# Nanobody mutations against a Paenibacillus phosphopantetheine-binding protein

The target is a phosphopantetheine-binding protein from Paenibacillus, or possibly one domain of it.

Target sequence: MLTTQMIKEMMVDEQLIEGLDAVAHEDDDLVRSGIIDSIGIIKLVLSVESRYGLKVEVEDILKDDFQTLGAIAAFFNRYAA

Starting nanobody, numbered sequentially rather than by an antibody scheme: QVQLVESGGGLVQPGGSLRLSCAASGFSITLYPMGWYRQAPGKQRELVARFGQIAKNEYADSVKGRFTISGDNAKNTVYLQMNSLKPEDTAVYYCNAYRPPLFSGLGDLDYWGQGTQVTVSS

In silico complex, binder last:
């Protein structure tokens, strides 16, 4: 299962956030805080696909799915085998 | 500094088992695709198994049903359980980590360990 810690580490690796402390809690609002936007969402999806071999259907992406680290983990885990 | 250290190789009789370990440092194995490759004398290096992390693991046809790749994220280590070993499995086994191209502009990169010898003979 993809965890919120793995997502946060990946976001640092892709320079979507400056460090692990940029997001203190998995329920922090990433969208309203400006940490993630529509371009960041696409980069994160493509990054997860390339690292883990998932195939995400772009039409299934909703803004609420990327509101928090918890929501992001839940979204990608629907594609896990 | 990225480092991959293989261990667990050795001499074993046909039908025997070995478990290889690949301890990673300098990165989390959750970030980059991990796998095992092998190279027999006079042959090209070939993929043995790829750790799926959250997707299905992949295996070379020649090892399906006999070898199992697994990972322990807490120990930052990937394993290859090798059962029902055959003489044709004799090779140096290499751990690999693949960093995909990053949106920061860094290109892709393969990291390799130094390898561990597996010898299957009577």
């Amino acid at each position: 299962m993809l965890t919120t810690q793995m997502i946060k580490e990946m976001m640092v690796d892709e320079q979507l956030i400056e460090g692990l402390d940029a997001v203190a809690h998995e329920d922090d609002d990433l969208v309203r805080s400006g940490i993630i936007d529509s371009i960041g969402i696409i980069k994160l999806v493509l990054s997860v696909e390339s690292r883990y071999g998932l195939k995400v259907e772009v039409e299934d992406i909703l803004k609420d799915d990327f509101q928090t680290l918890g929501a992001i983990a839940a979204f990608f885990n629907r594609y896990a085998a | 500094q990225v480092q991959l250290v293989e261990s667990g190789g050795g001499l074993v009789q046909p039908g025997g088992s070995l478990r290889l370990s690949c301890a990673a440092s300098g990165f989390s194995i959750t970030l980059y695709p991990m796998g095992w490759y092998r190279q027999a004398p006079g042959k090209q290096r070939e993929l043995v198994a790829r750790f799926g992390q959250i997707a299905k693991n992949e295996y070379a046809d020649s090892v399906k049903g006999r070898f199992t790749i697994s990972g322990d994220n807490a120990k930052n280590t990937v394993y290859l359980q090798m059962n029902s070993l055959k003489p044709e499995d004799t090779a140096v086994y290499y751990c690999n980590a693949y960093r995909p191209p990053l949106f920061s502009g860094l290109g892709d990169l393969d990291y390799w360990g130094q390898g561990t010898q597996v010898t299957v003979s009577s």

All structures and binding changes here are computed predictions, not laboratory measurements.

## L102→H

With L102→H, the modelled interaction gets much weaker than that of the starting nanobody, which serves as the reference. Binder L102 sits in CDR3 and rests against target E14. Histidine replaces its branched hydrocarbon with a flat, more polar ring, which may fit less well along the glutamate side chain. The variant has no reliable placement on the target, so its new contacts are unknown, and it is dropped.

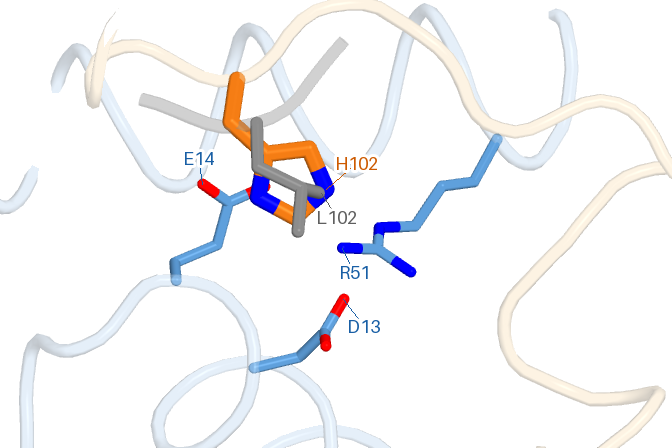
L102→H near target D13, E14 and R51, with the old side chain in gray, the new one in orange and target residues in blue. Throughout, dashed lines are the polar contacts of just the one model drawn; the text goes by what most predictions agree on, which may be fewer bonds.

## L31→F + G52→L + F103→Y

L31→F + G52→L + F103→Y underperforms badly in silico and is set aside. In the reference, L31 of CDR1 touches target E9 and M10, and its backbone hydrogen-bonds to target R51. G52 of CDR2 has no steady partner, while F103 of CDR3 lies against target K43 and L46 and bonds through its backbone to target E14. Each mutation adds bulk, so crowding is plausible, but the variant's pose is uncertain and no single cause can be picked out.

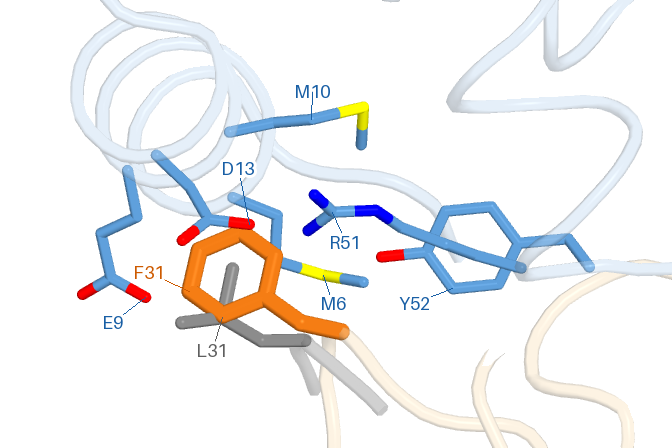
L31→F with target M6, E9, M10, D13, R51 and Y52.

## T30→S + P33→T + G107→E

The predicted effect of T30→S + P33→T + G107→E is strongly negative, so the reference stands. In its CDR1, T30 contacts target M6 and makes a backbone hydrogen bond to target Y52, while P33 leans on target R51. G107 of CDR3 has no consistent contact. The variant removes a methyl group, opens the proline ring and puts a charge in place of a flexible glycine. These changes could reshape either loop, but there is no trustworthy complex to show it.

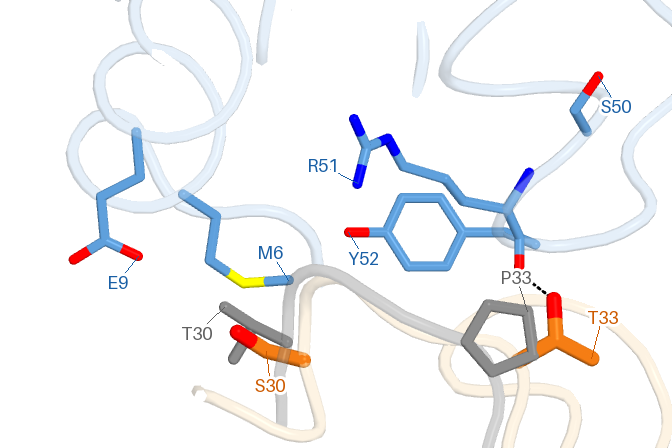
T30→S + P33→T beside target M6, E9, S50, R51 and Y52.

## P33→I + L102→P + G107→E

Combining P33→I + L102→P + G107→E makes the modelled interaction far weaker, and the variant is discarded. It alters the binder side chains that meet target R51 (P33) and E14 (L102), and no longer settles into a clear binding mode. CDR1 loses a proline while CDR3 gains one and loses a glycine, so altered backbone shape is a possible reason. The share of each mutation is unknown.

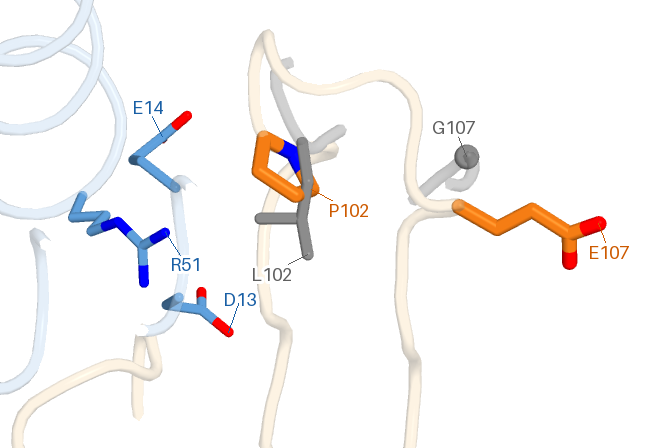
L102→P + G107→E, shown with target D13, E14 and R51.

## P100→M

On its own, P100→M underperforms the reference by a wide margin in silico and is not kept. Binder P100, in CDR3, nestles against target S50 and R51 on a helix. Proline offers a compact contact surface and also restrains the loop, whereas methionine is long and flexible. Losing either property could explain why the variant cannot be placed with confidence.

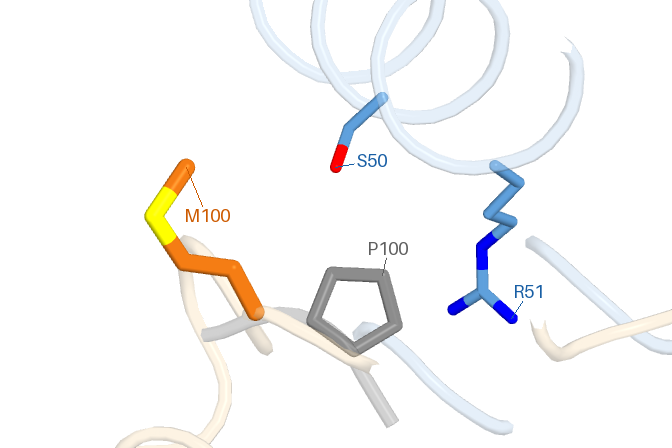
P100→M next to target S50 and R51.

## I54→V + F103→W + S104→V

I54→V + F103→W + S104→V has a large negative predicted effect, leaving the reference unchanged. Binder I54, in CDR2, sits in a hydrophobic cluster of target M1, L2, Y52 and L54, with a main-chain hydrogen bond to the backbone of target A81. In CDR3, F103 meets target K43 and L46, and S104 meets target Q15. Valine may underfill the cluster, tryptophan may be too large, or the serine hydroxyl may be missed. The poorly defined complex cannot separate these possibilities.

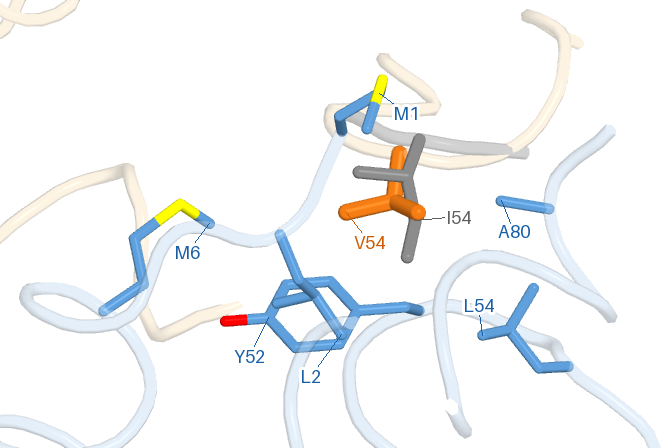
I54→V among target M1, L2, M6, Y52, L54 and A80.

## L31→V

The modelled interaction becomes much weaker with L31→V, so leucine stays. In the reference, binder L31 reaches target E9 and M10 while its backbone bonds to target R51, linking separate helices. Valine is also hydrophobic, but it is shorter and branches closer to the backbone. Its contacts cannot be read reliably, though the result suggests that reach and shape matter here.

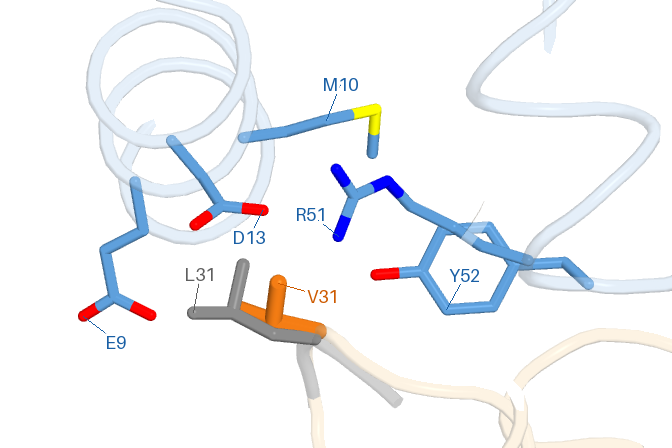
L31→V with target E9, M10, D13, R51 and Y52.

## Y32→M + I54→L + F103→H

In silico, Y32→M + I54→L + F103→H heavily underperforms the reference and is dropped. Binder Y32, in CDR1, touches and hydrogen-bonds to target D13, and methionine has no hydroxyl to offer there. Leucine at binder position 54 shifts a branch within the hydrophobic cluster, and histidine makes the ring facing target K43 and L46 more polar. All the CDRs change at once and no convincing pose emerges, so the loss belongs to the set.

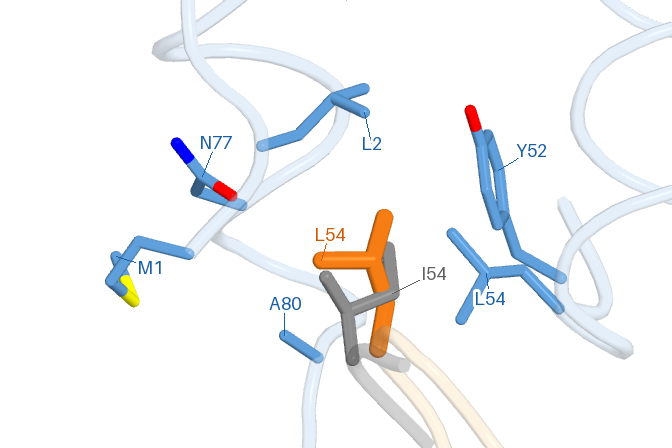
I54→L, with the variant laid onto the reference pose, among target M1, L2, Y52, L54, N77 and A80.

## F103→H

Taken alone, F103→H has a negative predicted effect, and the reference is retained. The binder's phenylalanine lies on target L46 and K43, whose hydrocarbon portions suit a nonpolar ring. Histidine is smaller and more polar and probably covers them less well, although its position is uncertain. The loss is milder than in the preceding variant, suggesting that Y32→M, I54→L or both add a cost there.

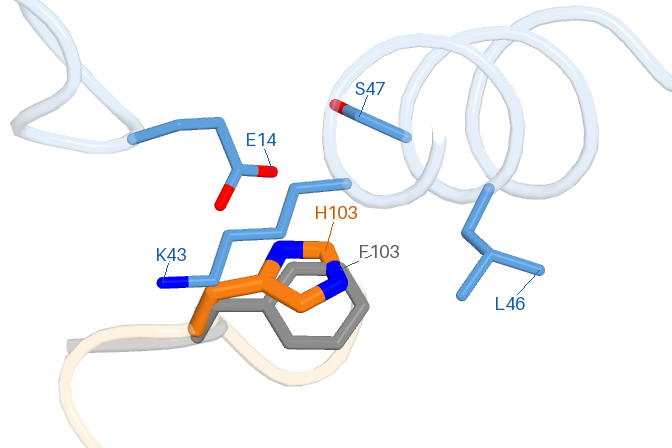
F103→H beside target E14, K43, L46 and S47.

## T30→S + Y32→F + P33→T

T30→S + Y32→F + P33→T outperforms the starting nanobody in silico and becomes the reference. Binder S30 keeps the contact with target M6 and the backbone bond to target Y52. F32 gives up the tyrosine's hydrogen bond to target D13 and has no steady partner. T33 hydrogen-bonds to the backbone of target R51, where proline only made a packing contact.

Nearby, binder L31 trades target M10 for M6, binder L102 picks up target D13, and binder F103 leaves target K43 and settles against E14. The new bond from T33 is an appealing explanation, but no mutation is isolated. Since T30→S + P33→T fares poorly alongside G107→E, that glutamate may be harmful, Y32→F may be helpful, or both.

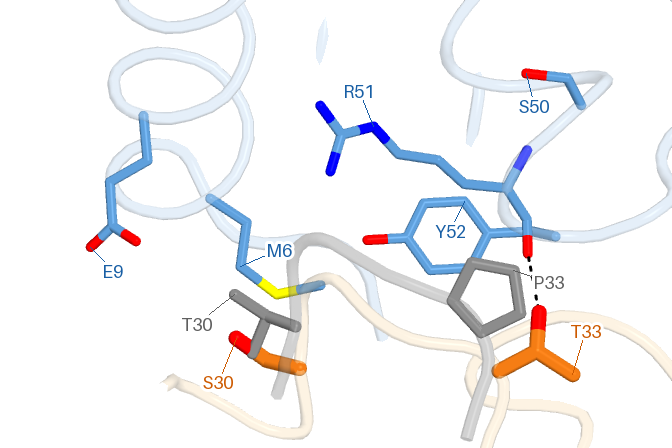
T30→S + P33→T with target M6, E9, S50, R51 and Y52.

## I54→K

I54→K leaves the modelled interaction far weaker than in the new reference and is not carried forward. The binder's isoleucine is surrounded by target M1, L2, Y52 and L54. Lysine would bring a charge into this largely nonpolar site, where shedding water is likely to be costly. That remains an inference, since the variant has no dependable bound structure.

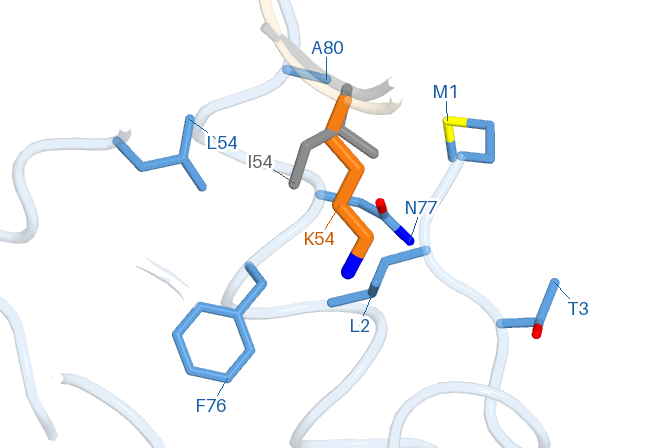
I54→K, with the variant overlaid on the reference pose, near target M1, L2, T3, L54, F76, N77 and A80.

## F32→Y + T33→P + G52→Y

For F32→Y + T33→P + G52→Y, the predicted effect is sharply negative, and the reference holds. Binder positions 32 and 33 return to their starting residues, removing the threonine that bonds to the backbone of target R51. Binder G52 only grazes target Y52, and there may be no room for an aromatic ring in its place. The pose is unresolved, but the earlier variant containing G52→L fits the same reading. Neither tests that position alone.

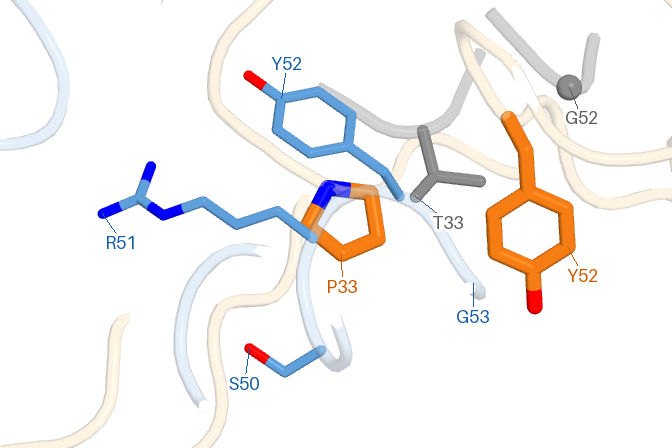
Binder G52→Y + T33→P near target S50, R51, Y52 and G53.

## S28→A + L102→F + F103→L

The variant S28→A + L102→F + F103→L greatly underperforms in silico and is set aside. In the reference, S28 of CDR1 just brushes target E9. Binder L102 contacts target D13 and E14, and binder F103 contacts target E14, L46 and S47. Exchanging leucine and phenylalanine preserves the composition of CDR3, so the location of each shape may matter. Without a credible pose, and with S28→A also present, this is tentative.

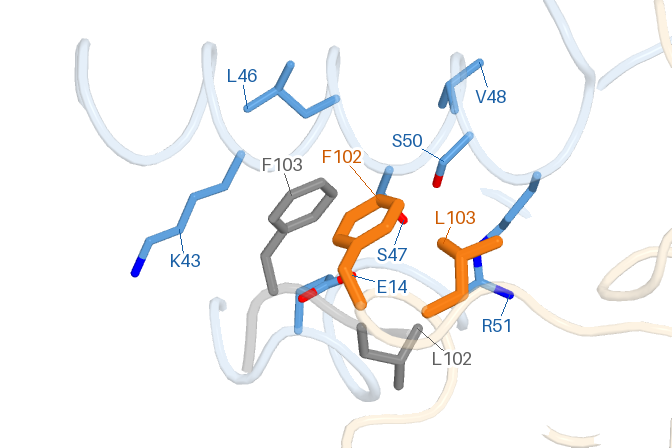
L102→F + F103→L, with the variant superimposed on the reference pose, beside target E14, K43, L46, S47, V48, S50 and R51.

## F103→K

The modelled interaction gets much weaker with F103→K, so phenylalanine is kept. Its ring spreads across target E14, L46 and S47. Lysine could in principle pair with E14, but no well-defined complex supports such a salt bridge. Together with F103→H, this suggests that the site prefers a broad nonpolar face to a polar or charged group.

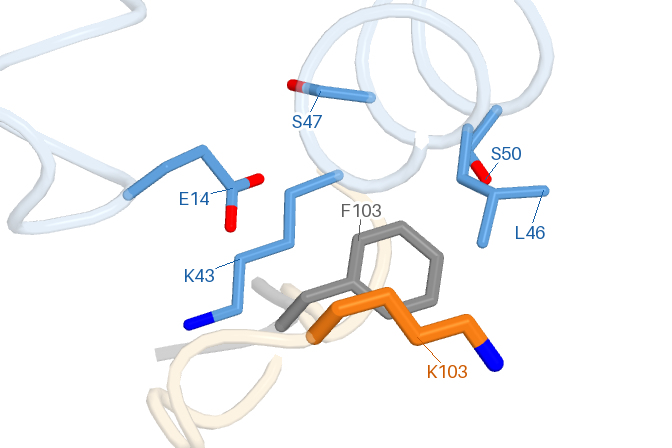
F103→K with target E14, K43, L46, S47 and S50.

## S28→A + T33→N + L102→R

S28→A + T33→N + L102→R has a strongly negative predicted effect and is discarded. Alanine removes a hydroxyl near target E9, asparagine changes the polar group facing the backbone of target R51, and arginine replaces the leucine on target D13 and E14. A positive charge looks well matched to those acids, but exposed salt bridges often gain little over contact with water. The variant's placement is unreliable, and the contacts do not identify the cause.

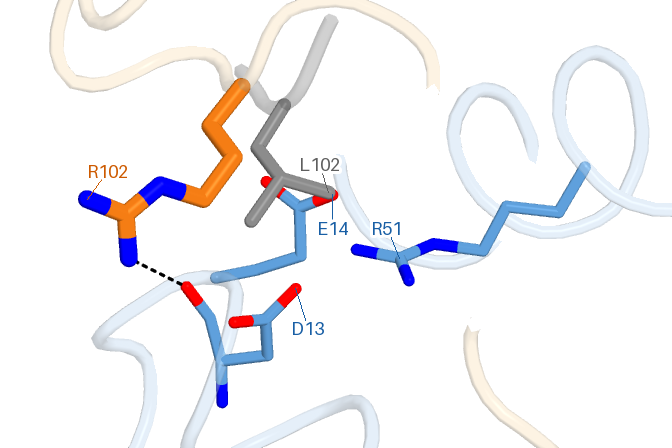
L102→R near target D13, E14 and R51.

## K56→R

The predicted effect of K56→R is about neutral, and the reference keeps its lysine. Binder K56, in CDR2, rests against A81 at the end of the target chain, while arginine makes only a glancing contact there. Both side chains are long and positively charged, and this peripheral contact appears to count for little.

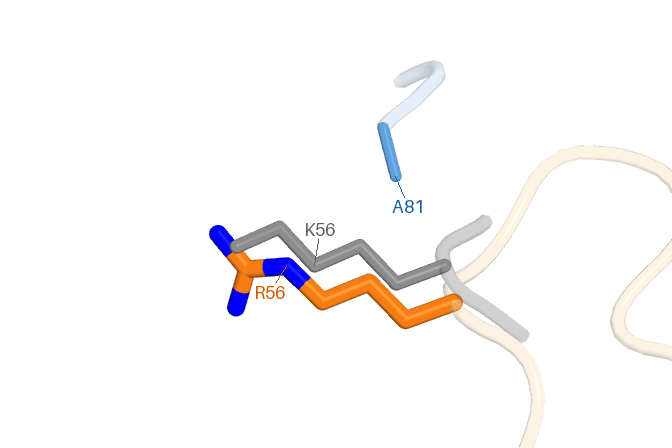
K56→R beside target A81.

## L102→P

L102→P underperforms the reference in silico and is not adopted. The binder's proline still touches target D13 but loses leucine's contact with target E14. Binder R99, also in CDR3, now lies close to target R51, bringing like charges together. The reduced coverage and possible repulsion could both contribute. As with L102→H, a replacement lacking leucine's branched hydrocarbon seems to suit this surface less well.

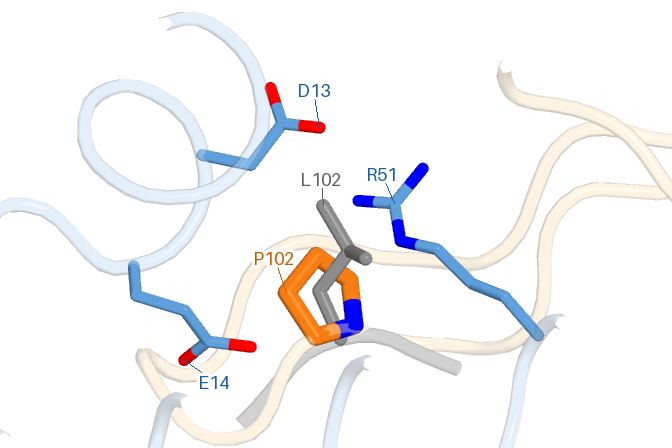
L102→P with target D13, E14 and R51.

## T33→Q

With T33→Q, the modelled interaction gets much stronger, and the variant becomes the reference. Binder T33 hydrogen-bonds to the backbone of target R51, whereas Q33 bonds to the backbones of both S50 and R51. Glutamine's longer reach and amide group probably suit the carbonyls exposed near the end of this helix. The mutation is made alone, so the gain can be assigned to it. Asparagine carries the same amide on a shorter arm, but its poorly performing variant includes other mutations and does not settle whether length is decisive.

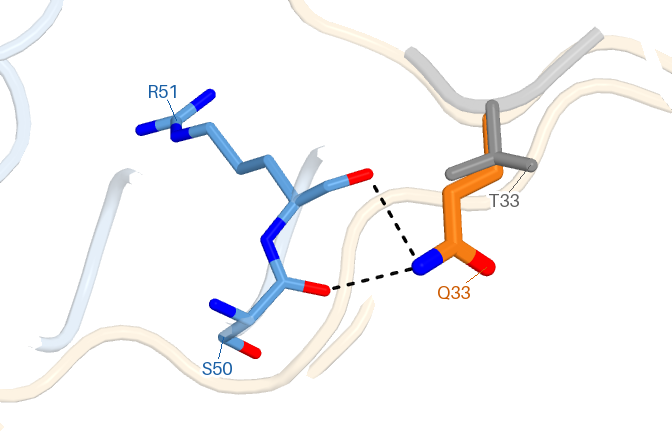
T33→Q next to target S50 and R51.

## The resulting design: T30→S + Y32→F + P33→Q

The best design overall carries T30→S + Y32→F + P33→Q relative to the starting nanobody, which it far outperforms in silico. Confidence in its predicted interface is moderate.

Final sequence: QVQLVESGGGLVQPGGSLRLSCAASGFSISLFQMGWYRQAPGKQRELVARFGQIAKNEYADSVKGRFTISGDNAKNTVYLQMNSLKPEDTAVYYCNAYRPPLFSGLGDLDYWGQGTQVTVSS

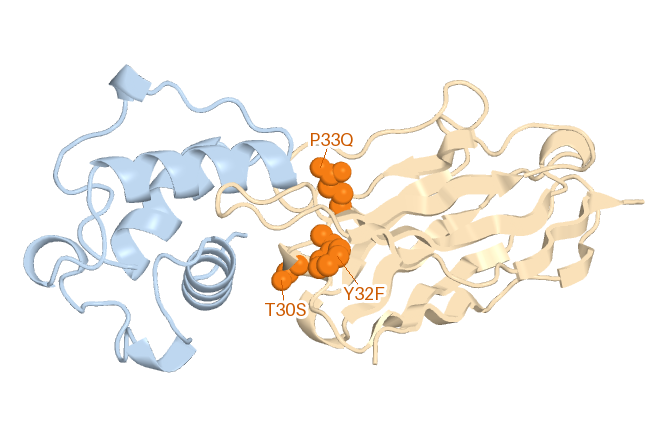
The whole final complex, with the target in pale blue, the binder in pale orange and the side chains that differ from the start as orange spheres.

## What the predictions favor against this target

In CDR1, the predictions favor a hydrogen-bonding side chain at binder position 33 that reaches the backbone of target S50 and R51, with glutamine the best of those tried. They prefer leucine to valine at position 31, against target M6 and E9. Serine or threonine at position 30 maintains the contacts with target M6 and Y52, and a hydrogen bond from position 32 to target D13 appears dispensable.

In CDR2, they favor hydrophobic I54 within the cluster of target M1, L2, Y52 and L54, while binder position 56 accepts lysine or arginine. In CDR3, they favor compact P100 on target S50 and R51, aliphatic L102 on target D13 and E14, and aromatic F103 across target E14, L46, S47 and S50. Binder S104 adds hydrogen bonds to target D13 and E14 in the final model.

The changes to avoid are a charge at binder position 54, a polar or charged residue at 103, histidine or proline at 102, and methionine at 100. Bulk at binder position 52 and glutamate at 107 are also suspect, though they appear only in combinations. Overall, the predictions favor preserving the shapes of the nonpolar contacts, even beside acidic target residues, while adding hydrogen bonds to exposed target backbone.